The target, a cupin: MRRASLDFEGFFDVRQTTDDAQAAQMTLSPGQSTGGPDNLHADSDQWLYVTSGSGRATVDGEDVRFAAGDLLVIEAGETHEIENDGDEPLETLNLYVPPIY

The starting binder, a nanobody: QVQLVESGGALVQPGGSLRLSCAASGFTSSIISVRWYRQAPGKEREWVAGIVLSDDYTSYEDSVEGRFTISRDDARNTVYLQMNSLKPEDTAVYYCAARAVDPSLVLYQYWGQGTQVTVSS

In silico complex, binder last:
């Protein structure tokens, strides 16, 4: 068993890696965005859990809003962009299945 | 920008050992993981080993596990591949690659130039 705490310091940090999955924390400051219209993970699903804050995702061109407690799955091959359009830090736990980073 | 330079490739006899180095420069704080790949003549490039820098998770392709060891030296911004019990089928150009994430969370993969390893009597 291995334990890591999510401190949400910095933009992006891998916290745990196994053969089958990889967990990373991500923090977007107000006004920051990540990804883009061509950004995708060809061979991995990304499970994104919002621990704090709120934002907007554009997945394959479709907009969805989310807030703390929401869980998204972005399937392999789907393009995505995540934006913090709010006033507070957006903090997320991201699982990549299988690992990407 | 991240730049990677491999070194340490040589001609060795079967059963011998080599240590490859992958020296990183530039924005090295953006690097998440370093991976070694190899490409034999007429073959596709294949993954060999990897290390995730934040948690020191290491992984190996089945045919090298137990013989190769990946390690790092943070002071030198260098990742090593120790290759023991070398076999003729390990002959290849070895490349290191770094996966890095910039502030816009775009994944970049940077490659070194490669270093030739030849296992032959």
């Amino acid at each position: 068993m291995r334990r890591a705490s999510l401190d949400f310091e910095g933009f992006f940090d891998v916290r745990q890696t196994t053969d089958d999955a990889q967990a990373a924390q991500m923090t977007l400051s107000p006004g920051q965005s990540t990804g883009g219209p061509d950004n995708l993970h060809a061979d991995s699903d990304q499970w994104l859990y919002v621990t704090s804050g709120s934002g907007r995702a554009t997945v394959d061109g479709e907009d969805v809003r989310f807030a703390a407690g929401d869980l998204l799955v972005i399937e392999a091959g789907e393009t995505h962009e995540i934006e913090n359009d709010g006033d507070e830090p957006l903090e997320t736990l991201n699982l990549y299945v299988p690992p990407i980073y | 920008q991240v730049q990677l330079v491999e070194s340490g490739g040589a001609l060795v006899q079967p059963g011998g050992s080599l240590r490859l180095s992958c020296a990183a420069s530039g924005f090295t704080s953006s690097i998440i993981s370093v991976r070694w790949y190899r490409q034999a003549p007429g073959k596709e490039r294949e993954w060999v080993a990897g290390i995730v820098l934040s948690d020191d998770y290491t992984s190996y392709e089945d045919s090298v596990e137990g013989r190769f060891t990946i390690s790092r030296d943070d002071a030198r911004n260098t990742v090593y591949l120790q290759m023991n019990s070398l076999k003729p089928e390990d002959t290849a150009v070895y490349y290191c690659a770094a996966r890095a994430v910039d502030p816009s969370l775009v994944l970049y993969q940077y490659w070194g130039q490669g270093t030739q390893v030849t296992v032959s009597s």

Residues are numbered sequentially along each chain, without an antibody scheme. The target site spans Phe11 to Asp19, a stretch around Thr34, and the C-terminal Ile100 and Tyr101. Initially, the binder's CDR2 loop lies along target Val14 to Asp19, while CDR1 and CDR3 meet target Phe12 and the C-terminus, and CDR3 also reaches target Phe11 and Thr34. All structures and binding effects are computed, not measured, and may be mistaken.

## Candidate 1

Could you tell me whether p.Ser54Asn + p.Pro103Val tends to improve or spoil binding?

It is predicted to do neither, so the starting design remains the baseline, the best design so far. Binder Asn54 keeps serine's hydrogen bond to the target Val14 backbone and adds one to target Asp13. In CDR3, proline only grazes the target and valine makes no steady contact.

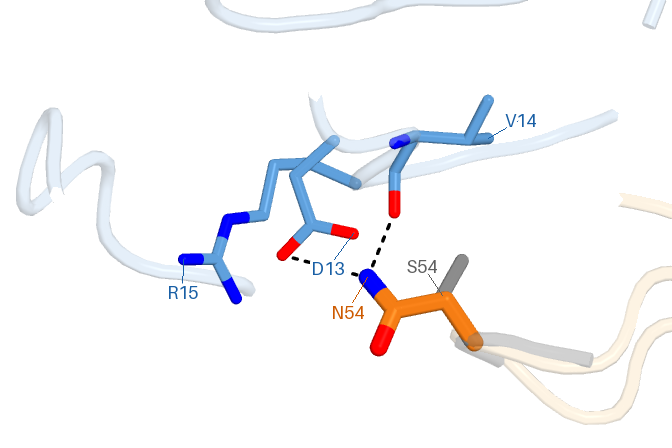
p.Ser54Asn beside target Asp13, Val14 and Arg15, with the old side chain gray, the new one orange and target residues blue. These views use one predicted model apiece and draw its polar contacts as dashes; the text counts only contacts that most of the models share.

## Candidate 2

Does p.Ser54Asn + p.Tyr57Leu improve recognition of the target?

No, predicted recognition is about the same, and the baseline stays. Binder Asn54 again reaches target Asp13. Binder Leu57 still rests against target Thr17 but lacks tyrosine's contact with target Thr18 and hydrogen bonds to target Asp19. New packing elsewhere, against target Phe12 and Tyr101, may compensate.

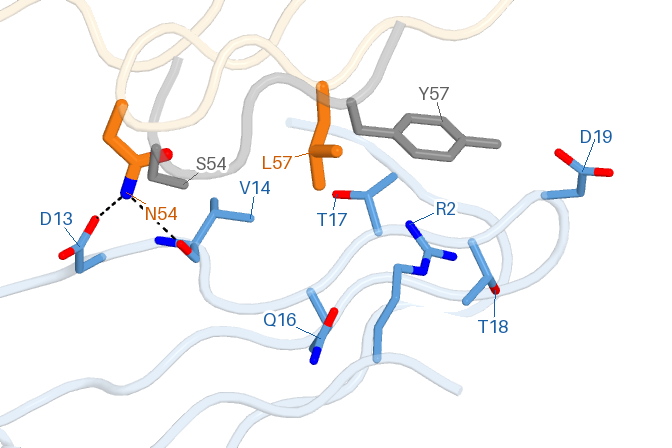
p.Ser54Asn + p.Tyr57Leu near target Asp13, Val14, Thr17, Thr18 and Asp19.

## Candidate 3

How would you rate p.Ser54Asn alone?

Most likely neutral, by prediction, and it is not kept. Here asparagine only reproduces serine's hydrogen bond to the target Val14 backbone, suggesting that either small polar side chain serves.

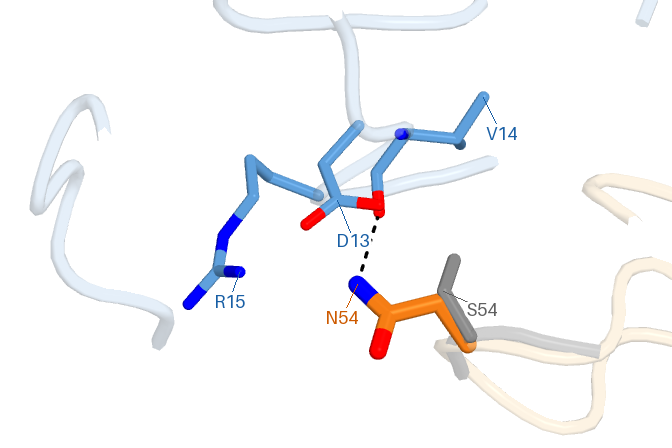
p.Ser54Asn with target Asp13, Val14 and Arg15.

## Candidate 4

Should I expect p.Ser33Tyr + p.Tyr57His to boost binding?

No, expect a steep decline. The candidate cannot be placed reliably on the target, so its contacts are unknown. A ring replacing CDR1's small Ser33 might crowd target Tyr101, or histidine might miss target Asp19, but the two effects cannot be separated.

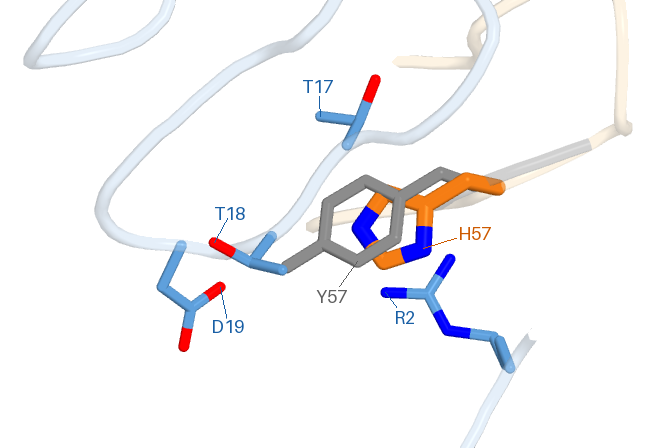
p.Tyr57His laid onto the baseline pose, near target Arg2, Thr17, Thr18 and Asp19.

## Candidate 5

Quick check on p.Arg99Tyr: gain, loss, or wash?

A large predicted gain, and it becomes the baseline. This CDR3 position trades arginine's hydrogen bond to the target Ile100 backbone for packing against target Tyr101, while binder Leu107 picks up target Phe12. An aromatic ring probably suits these largely nonpolar terminal side chains better than a flexible, charged one.

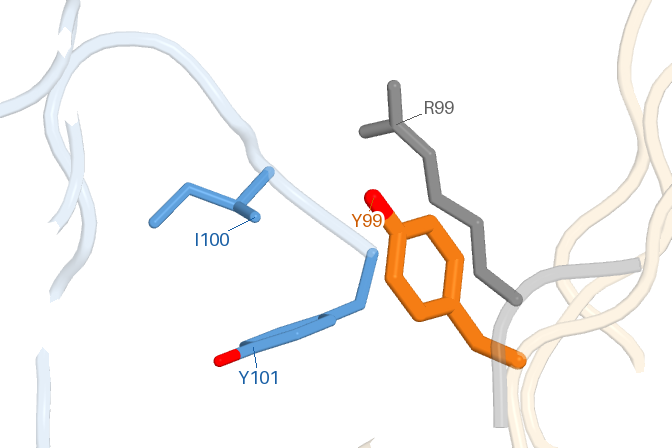
p.Arg99Tyr beside target Ile100 and Tyr101.

## Candidate 6

Can p.Val52Gln be regarded as beneficial for engaging the target?

No, it is predicted to be inconsequential and is set aside. In CDR2, valine packs against target Val14 and Thr17, whereas glutamine only brushes them. A new hydrogen bond from binder Arg35 to the target Tyr101 backbone may help offset that.

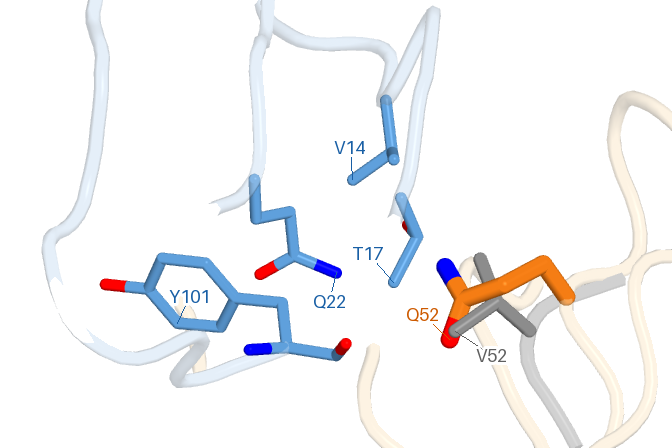
p.Val52Gln among target Val14, Thr17, Gln22 and Tyr101.

## Candidate 7

Does p.Tyr57Leu + p.Val101Met tend to improve or spoil binding?

It spoils predicted binding badly. Binder Leu57 again gives up target Thr18 and Asp19, while binder Met101 meets target Phe11 as valine does. Since candidate 2 tolerates the leucine, methionine's extra length may be at fault, but the background differs and the contacts do not settle it.

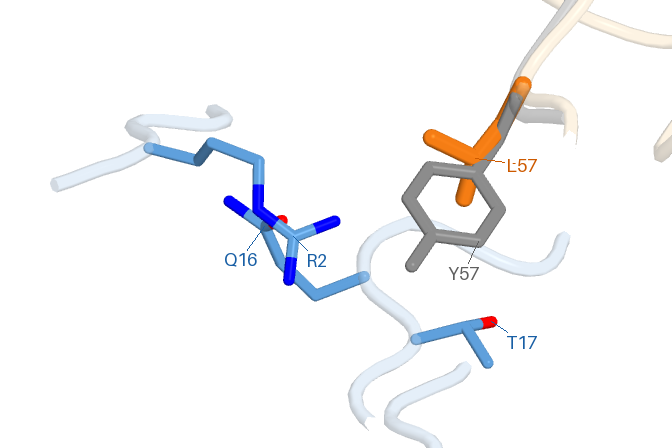
p.Tyr57Leu near target Arg2, Gln16 and Thr17, with the old binder laid onto the new pose.

## Candidate 8

Does p.Ser33Gly + p.Asp55Thr confer better recognition?

No, modelled recognition worsens sharply. Binder Asp55 hydrogen-bonds to the side chain and backbone of target Thr17; threonine loses those bonds and merely skims target Val14 and Arg15. Glycine removes a faint contact with target Tyr101 and may loosen CDR1. Either substitution could contribute.

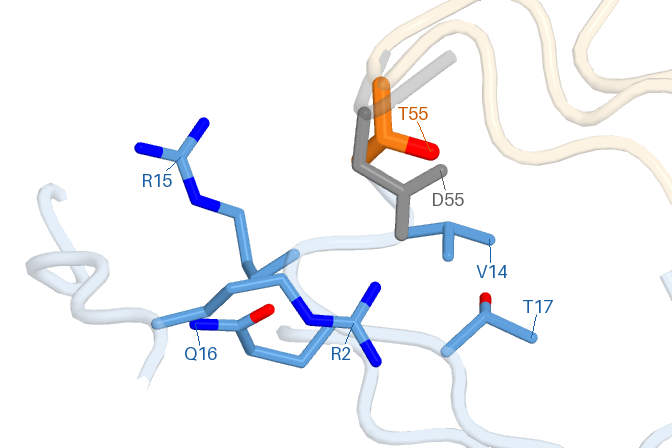
p.Asp55Thr beside target Arg2 and Val14 to Thr17.

## Candidate 9

How does p.Ser33Tyr + p.Leu105Thr rate as a modification?

Very harmful, most likely: the prediction yields no trustworthy bound arrangement. In the baseline, CDR3's Leu105 lies against target Phe11 and Gln32, and threonine may be too short to do so. Binder Tyr33 also appears in candidate 4, making it a suspect, though unproven.

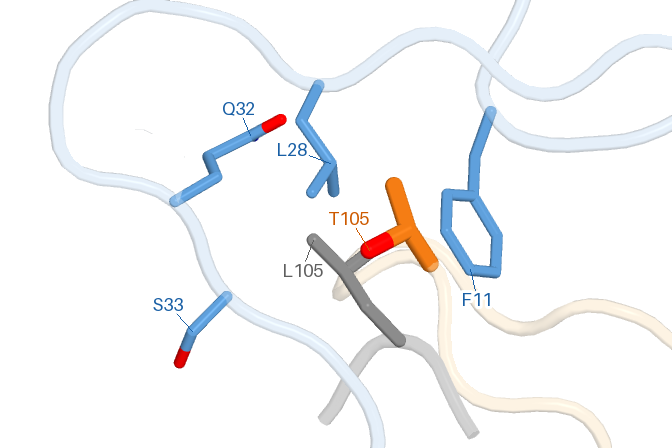
p.Leu105Thr laid onto the baseline pose, near target Phe11, Leu28, Gln32 and Ser33.

## Candidate 10

Should I expect a boost from p.Arg35Gly?

No, expect a large decline. Binder Arg35, in CDR1, donates a hydrogen bond to the target Ile100 backbone. Glycine has no side chain to offer, and no dependable complex emerges, suggesting that arginine anchors the target's C-terminus or supports the binder's own shape.

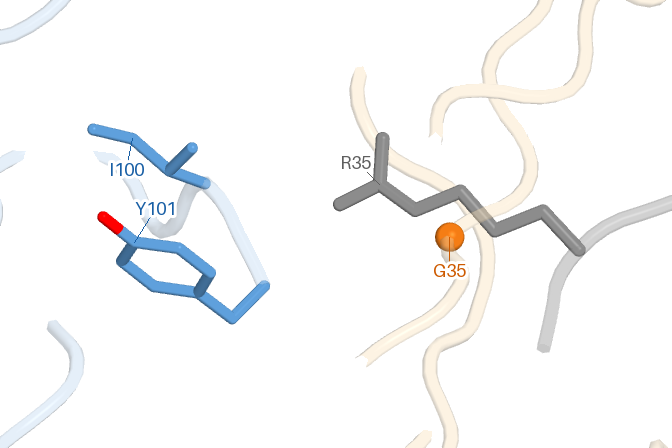
p.Arg35Gly with target Ile100 and Tyr101.

## Candidate 11

Is p.Ser30Arg + p.Asp55Leu a gain, a loss, or a wash?

A predicted gain, and both join the baseline. Where serine has no steady contact, CDR1's Arg30 forms a salt bridge with target Asp13 and a hydrogen bond to the target Phe12 backbone. Binder Leu55 exchanges aspartate's hydrogen bonds for packing along target Val14 to Thr17. Charge pairing and broader surface coverage are both plausible causes, and neither is isolated.

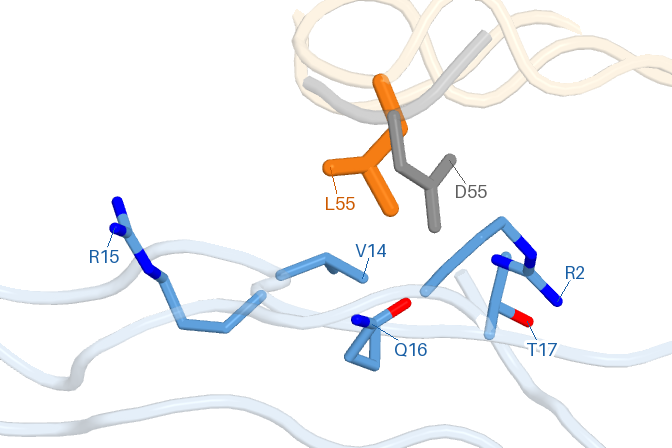
p.Asp55Leu beside target Arg2 and Val14 to Thr17.

## Candidate 12

Can p.Ser29Phe + p.Leu105Ile be considered beneficial?

No, it is computed to be detrimental. Binder position 29 makes no steady contact either way. Binder Ile105 retains packing against target Phe11 and Gln32 but loses its backbone hydrogen bond to target Thr34. Isoleucine's branching near the backbone may shift the loop, although the phenylalanine could also matter.

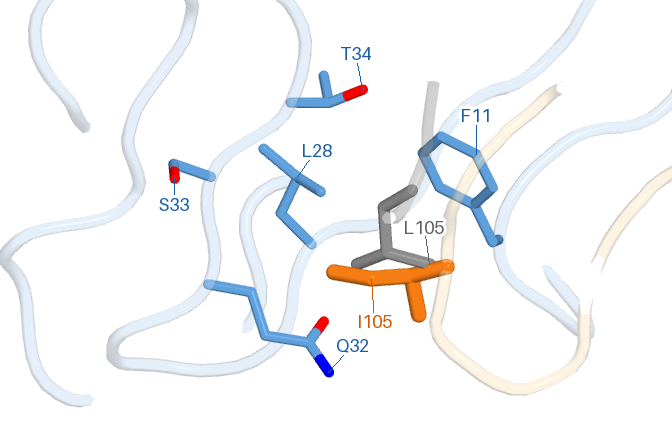
p.Leu105Ile near target Phe11, Leu28, Gln32 and Thr34.

## Candidate 13

Would p.Val52Gln + p.Leu105Tyr tend to improve or spoil binding?

It improves predicted binding, and both are carried forward. Binder Tyr105 keeps leucine's contacts, adds packing against target Leu28 and hydrogen-bonds to target Ser29, as befits a ring with a polar tip. Binder Gln52 meets target Val14 as valine does. Glutamine alone is neutral on an earlier baseline, so tyrosine is the likelier contributor.

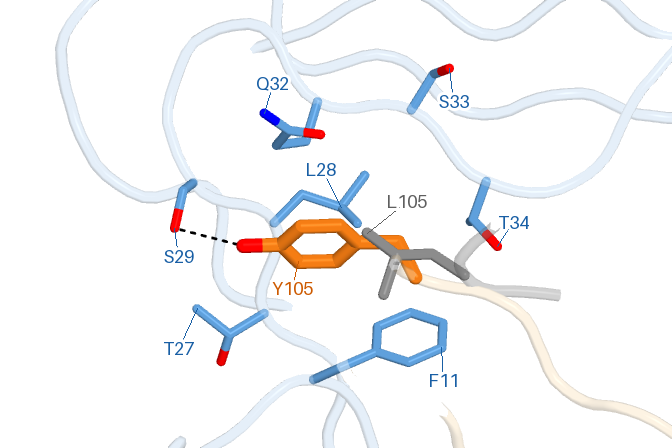
p.Leu105Tyr among target Phe11, Leu28, Ser29, Gln32 and Thr34.

## Candidate 14

Does p.Tyr99Phe confer improved recognition?

No, computed recognition is essentially unaffected, and tyrosine stays. Both rings sit against target Ile100 and Tyr101, which suggests that the ring does the work and the hydroxyl is dispensable.

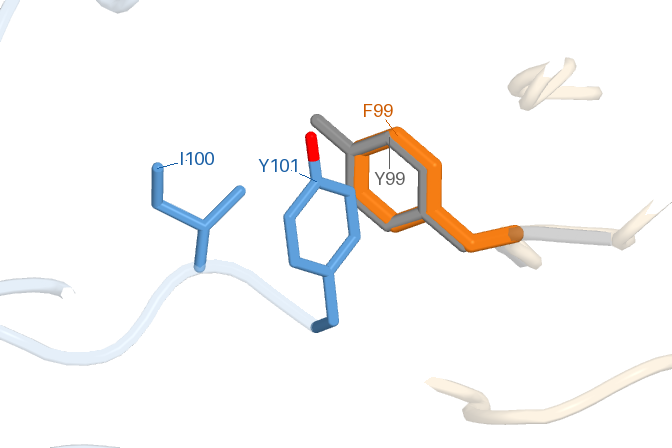
p.Tyr99Phe beside target Ile100 and Tyr101.

## Candidate 15

How would you rate p.Leu55Glu?

Most likely harmful, by prediction. Glutamate gains a salt bridge with target Arg2 and hydrogen bonds to target Thr17, but loses leucine's packing against target Arg15. Binder Ile32 and Ser33 also lose their packing against target Tyr101. The new polar bonds may not repay these losses and the cost of stripping water from a charge.

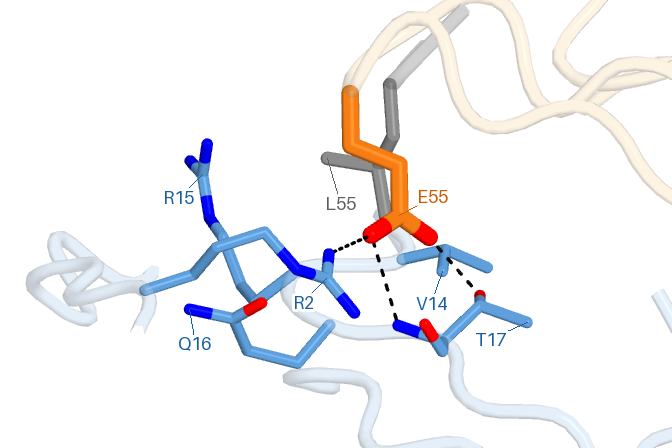
p.Leu55Glu near target Arg2, Arg15, Gln16 and Thr17.

## Candidate 16

Should I expect p.Leu55Glu + p.Val106Leu to boost binding?

No, expect a severe decline. Glutamate behaves much as it does alone, so the further drop points to binder Leu106. That residue only grazes target Phe11, as valine does, and its contacts leave the extra cost unexplained.

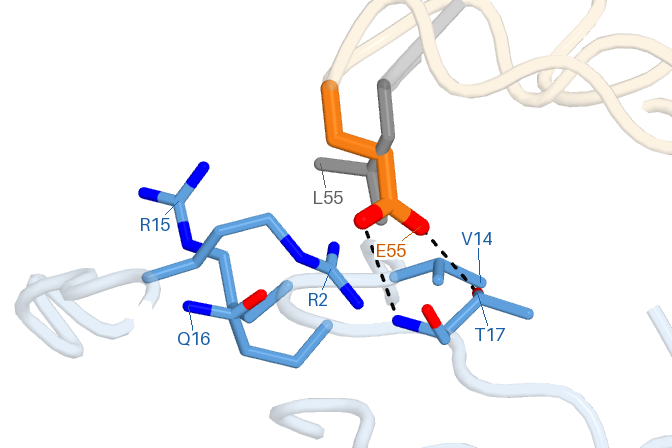
p.Leu55Glu with target Arg2 and Val14 to Thr17.

## Candidate 17

Quick check on p.Tyr99Asn + p.Val106Pro: gain, loss, or wash?

A large predicted loss. Binder Asn99 still meets target Tyr101 but no longer target Ile100. Proline, like valine, hardly reaches target Phe11, yet neighboring binder Tyr105 loses target Leu28 and Ser29. The missing ring, a proline-distorted CDR3, or both could be responsible.

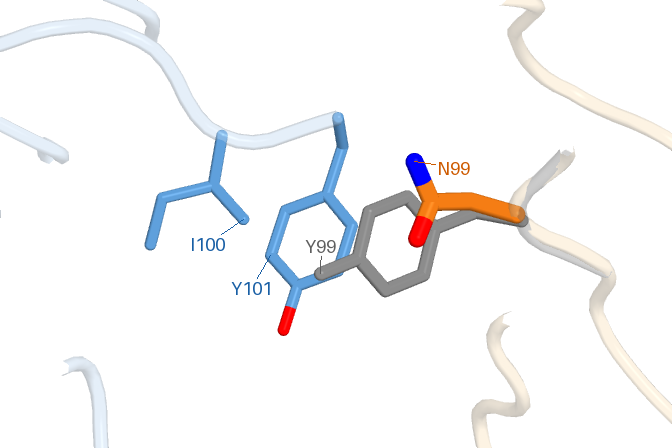
p.Tyr99Asn beside target Ile100 and Tyr101.

## Candidate 18

Can p.Tyr99Leu + p.Tyr105Asp be regarded as beneficial?

No, it is predicted to be strongly detrimental, with no reliable placement on the target. CDR3 loses the ring facing target Ile100 and Tyr101 and the one facing target Phe11 and Leu28. Aspartate probably suits that second, hydrophobic patch poorly, but neither substitution can be singled out.

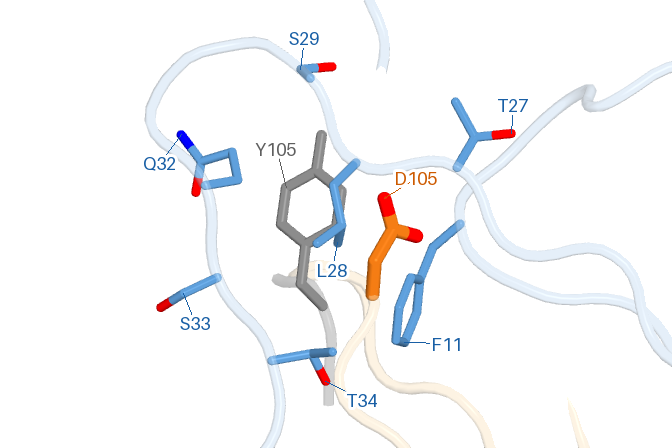
p.Tyr105Asp laid onto the baseline pose, near target Phe11, Leu28, Ser29 and Gln32.

## What does this target want from a binder?

The best design is candidate 13, predicted to bind far better than the start. It carries p.Ser30Arg + p.Val52Gln + p.Asp55Leu + p.Arg99Tyr + p.Leu105Tyr.

Its sequence: QVQLVESGGALVQPGGSLRLSCAASGFTSRIISVRWYRQAPGKEREWVAGIQLSLDYTSYEDSVEGRFTISRDDARNTVYLQMNSLKPEDTAVYYCAAYAVDPSYVLYQYWGQGTQVTVSS

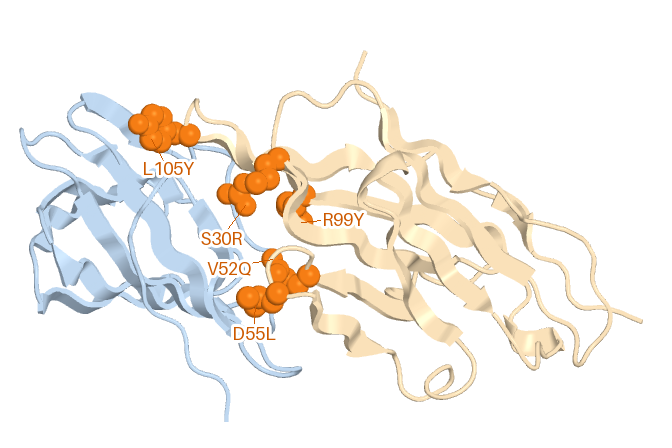
The final complex, with the target pale blue, the binder pale orange and side chains that differ from the start as orange spheres.

The predictions favor aromatic side chains in CDR3: tyrosine or phenylalanine at binder position 99 against target Ile100 and Tyr101, and probably tyrosine at binder position 105, spanning target Phe11, Leu28 and Ser29 while its backbone holds target Thr34. They also favor keeping binder Arg35 at the target's C-terminal backbone. Along the target strand, they favor binder Arg30 opposite target Asp13 together with a nonpolar leucine at binder position 55, though these gain only as a pair. Binder positions 52 and 54 accept the alternatives tried, while binder Tyr57 is safest retained.

The predictions argue against glycine at binder position 35, glutamate at 55 and probably leucine at 106. With less certainty, because these come only in pairs, they also discourage tyrosine or glycine at binder position 33, threonine at 55, asparagine or leucine at 99, methionine at 101, and threonine, isoleucine or aspartate at 105. Extra polar bonds alone do not ensure better predicted binding, particularly when they cost packing.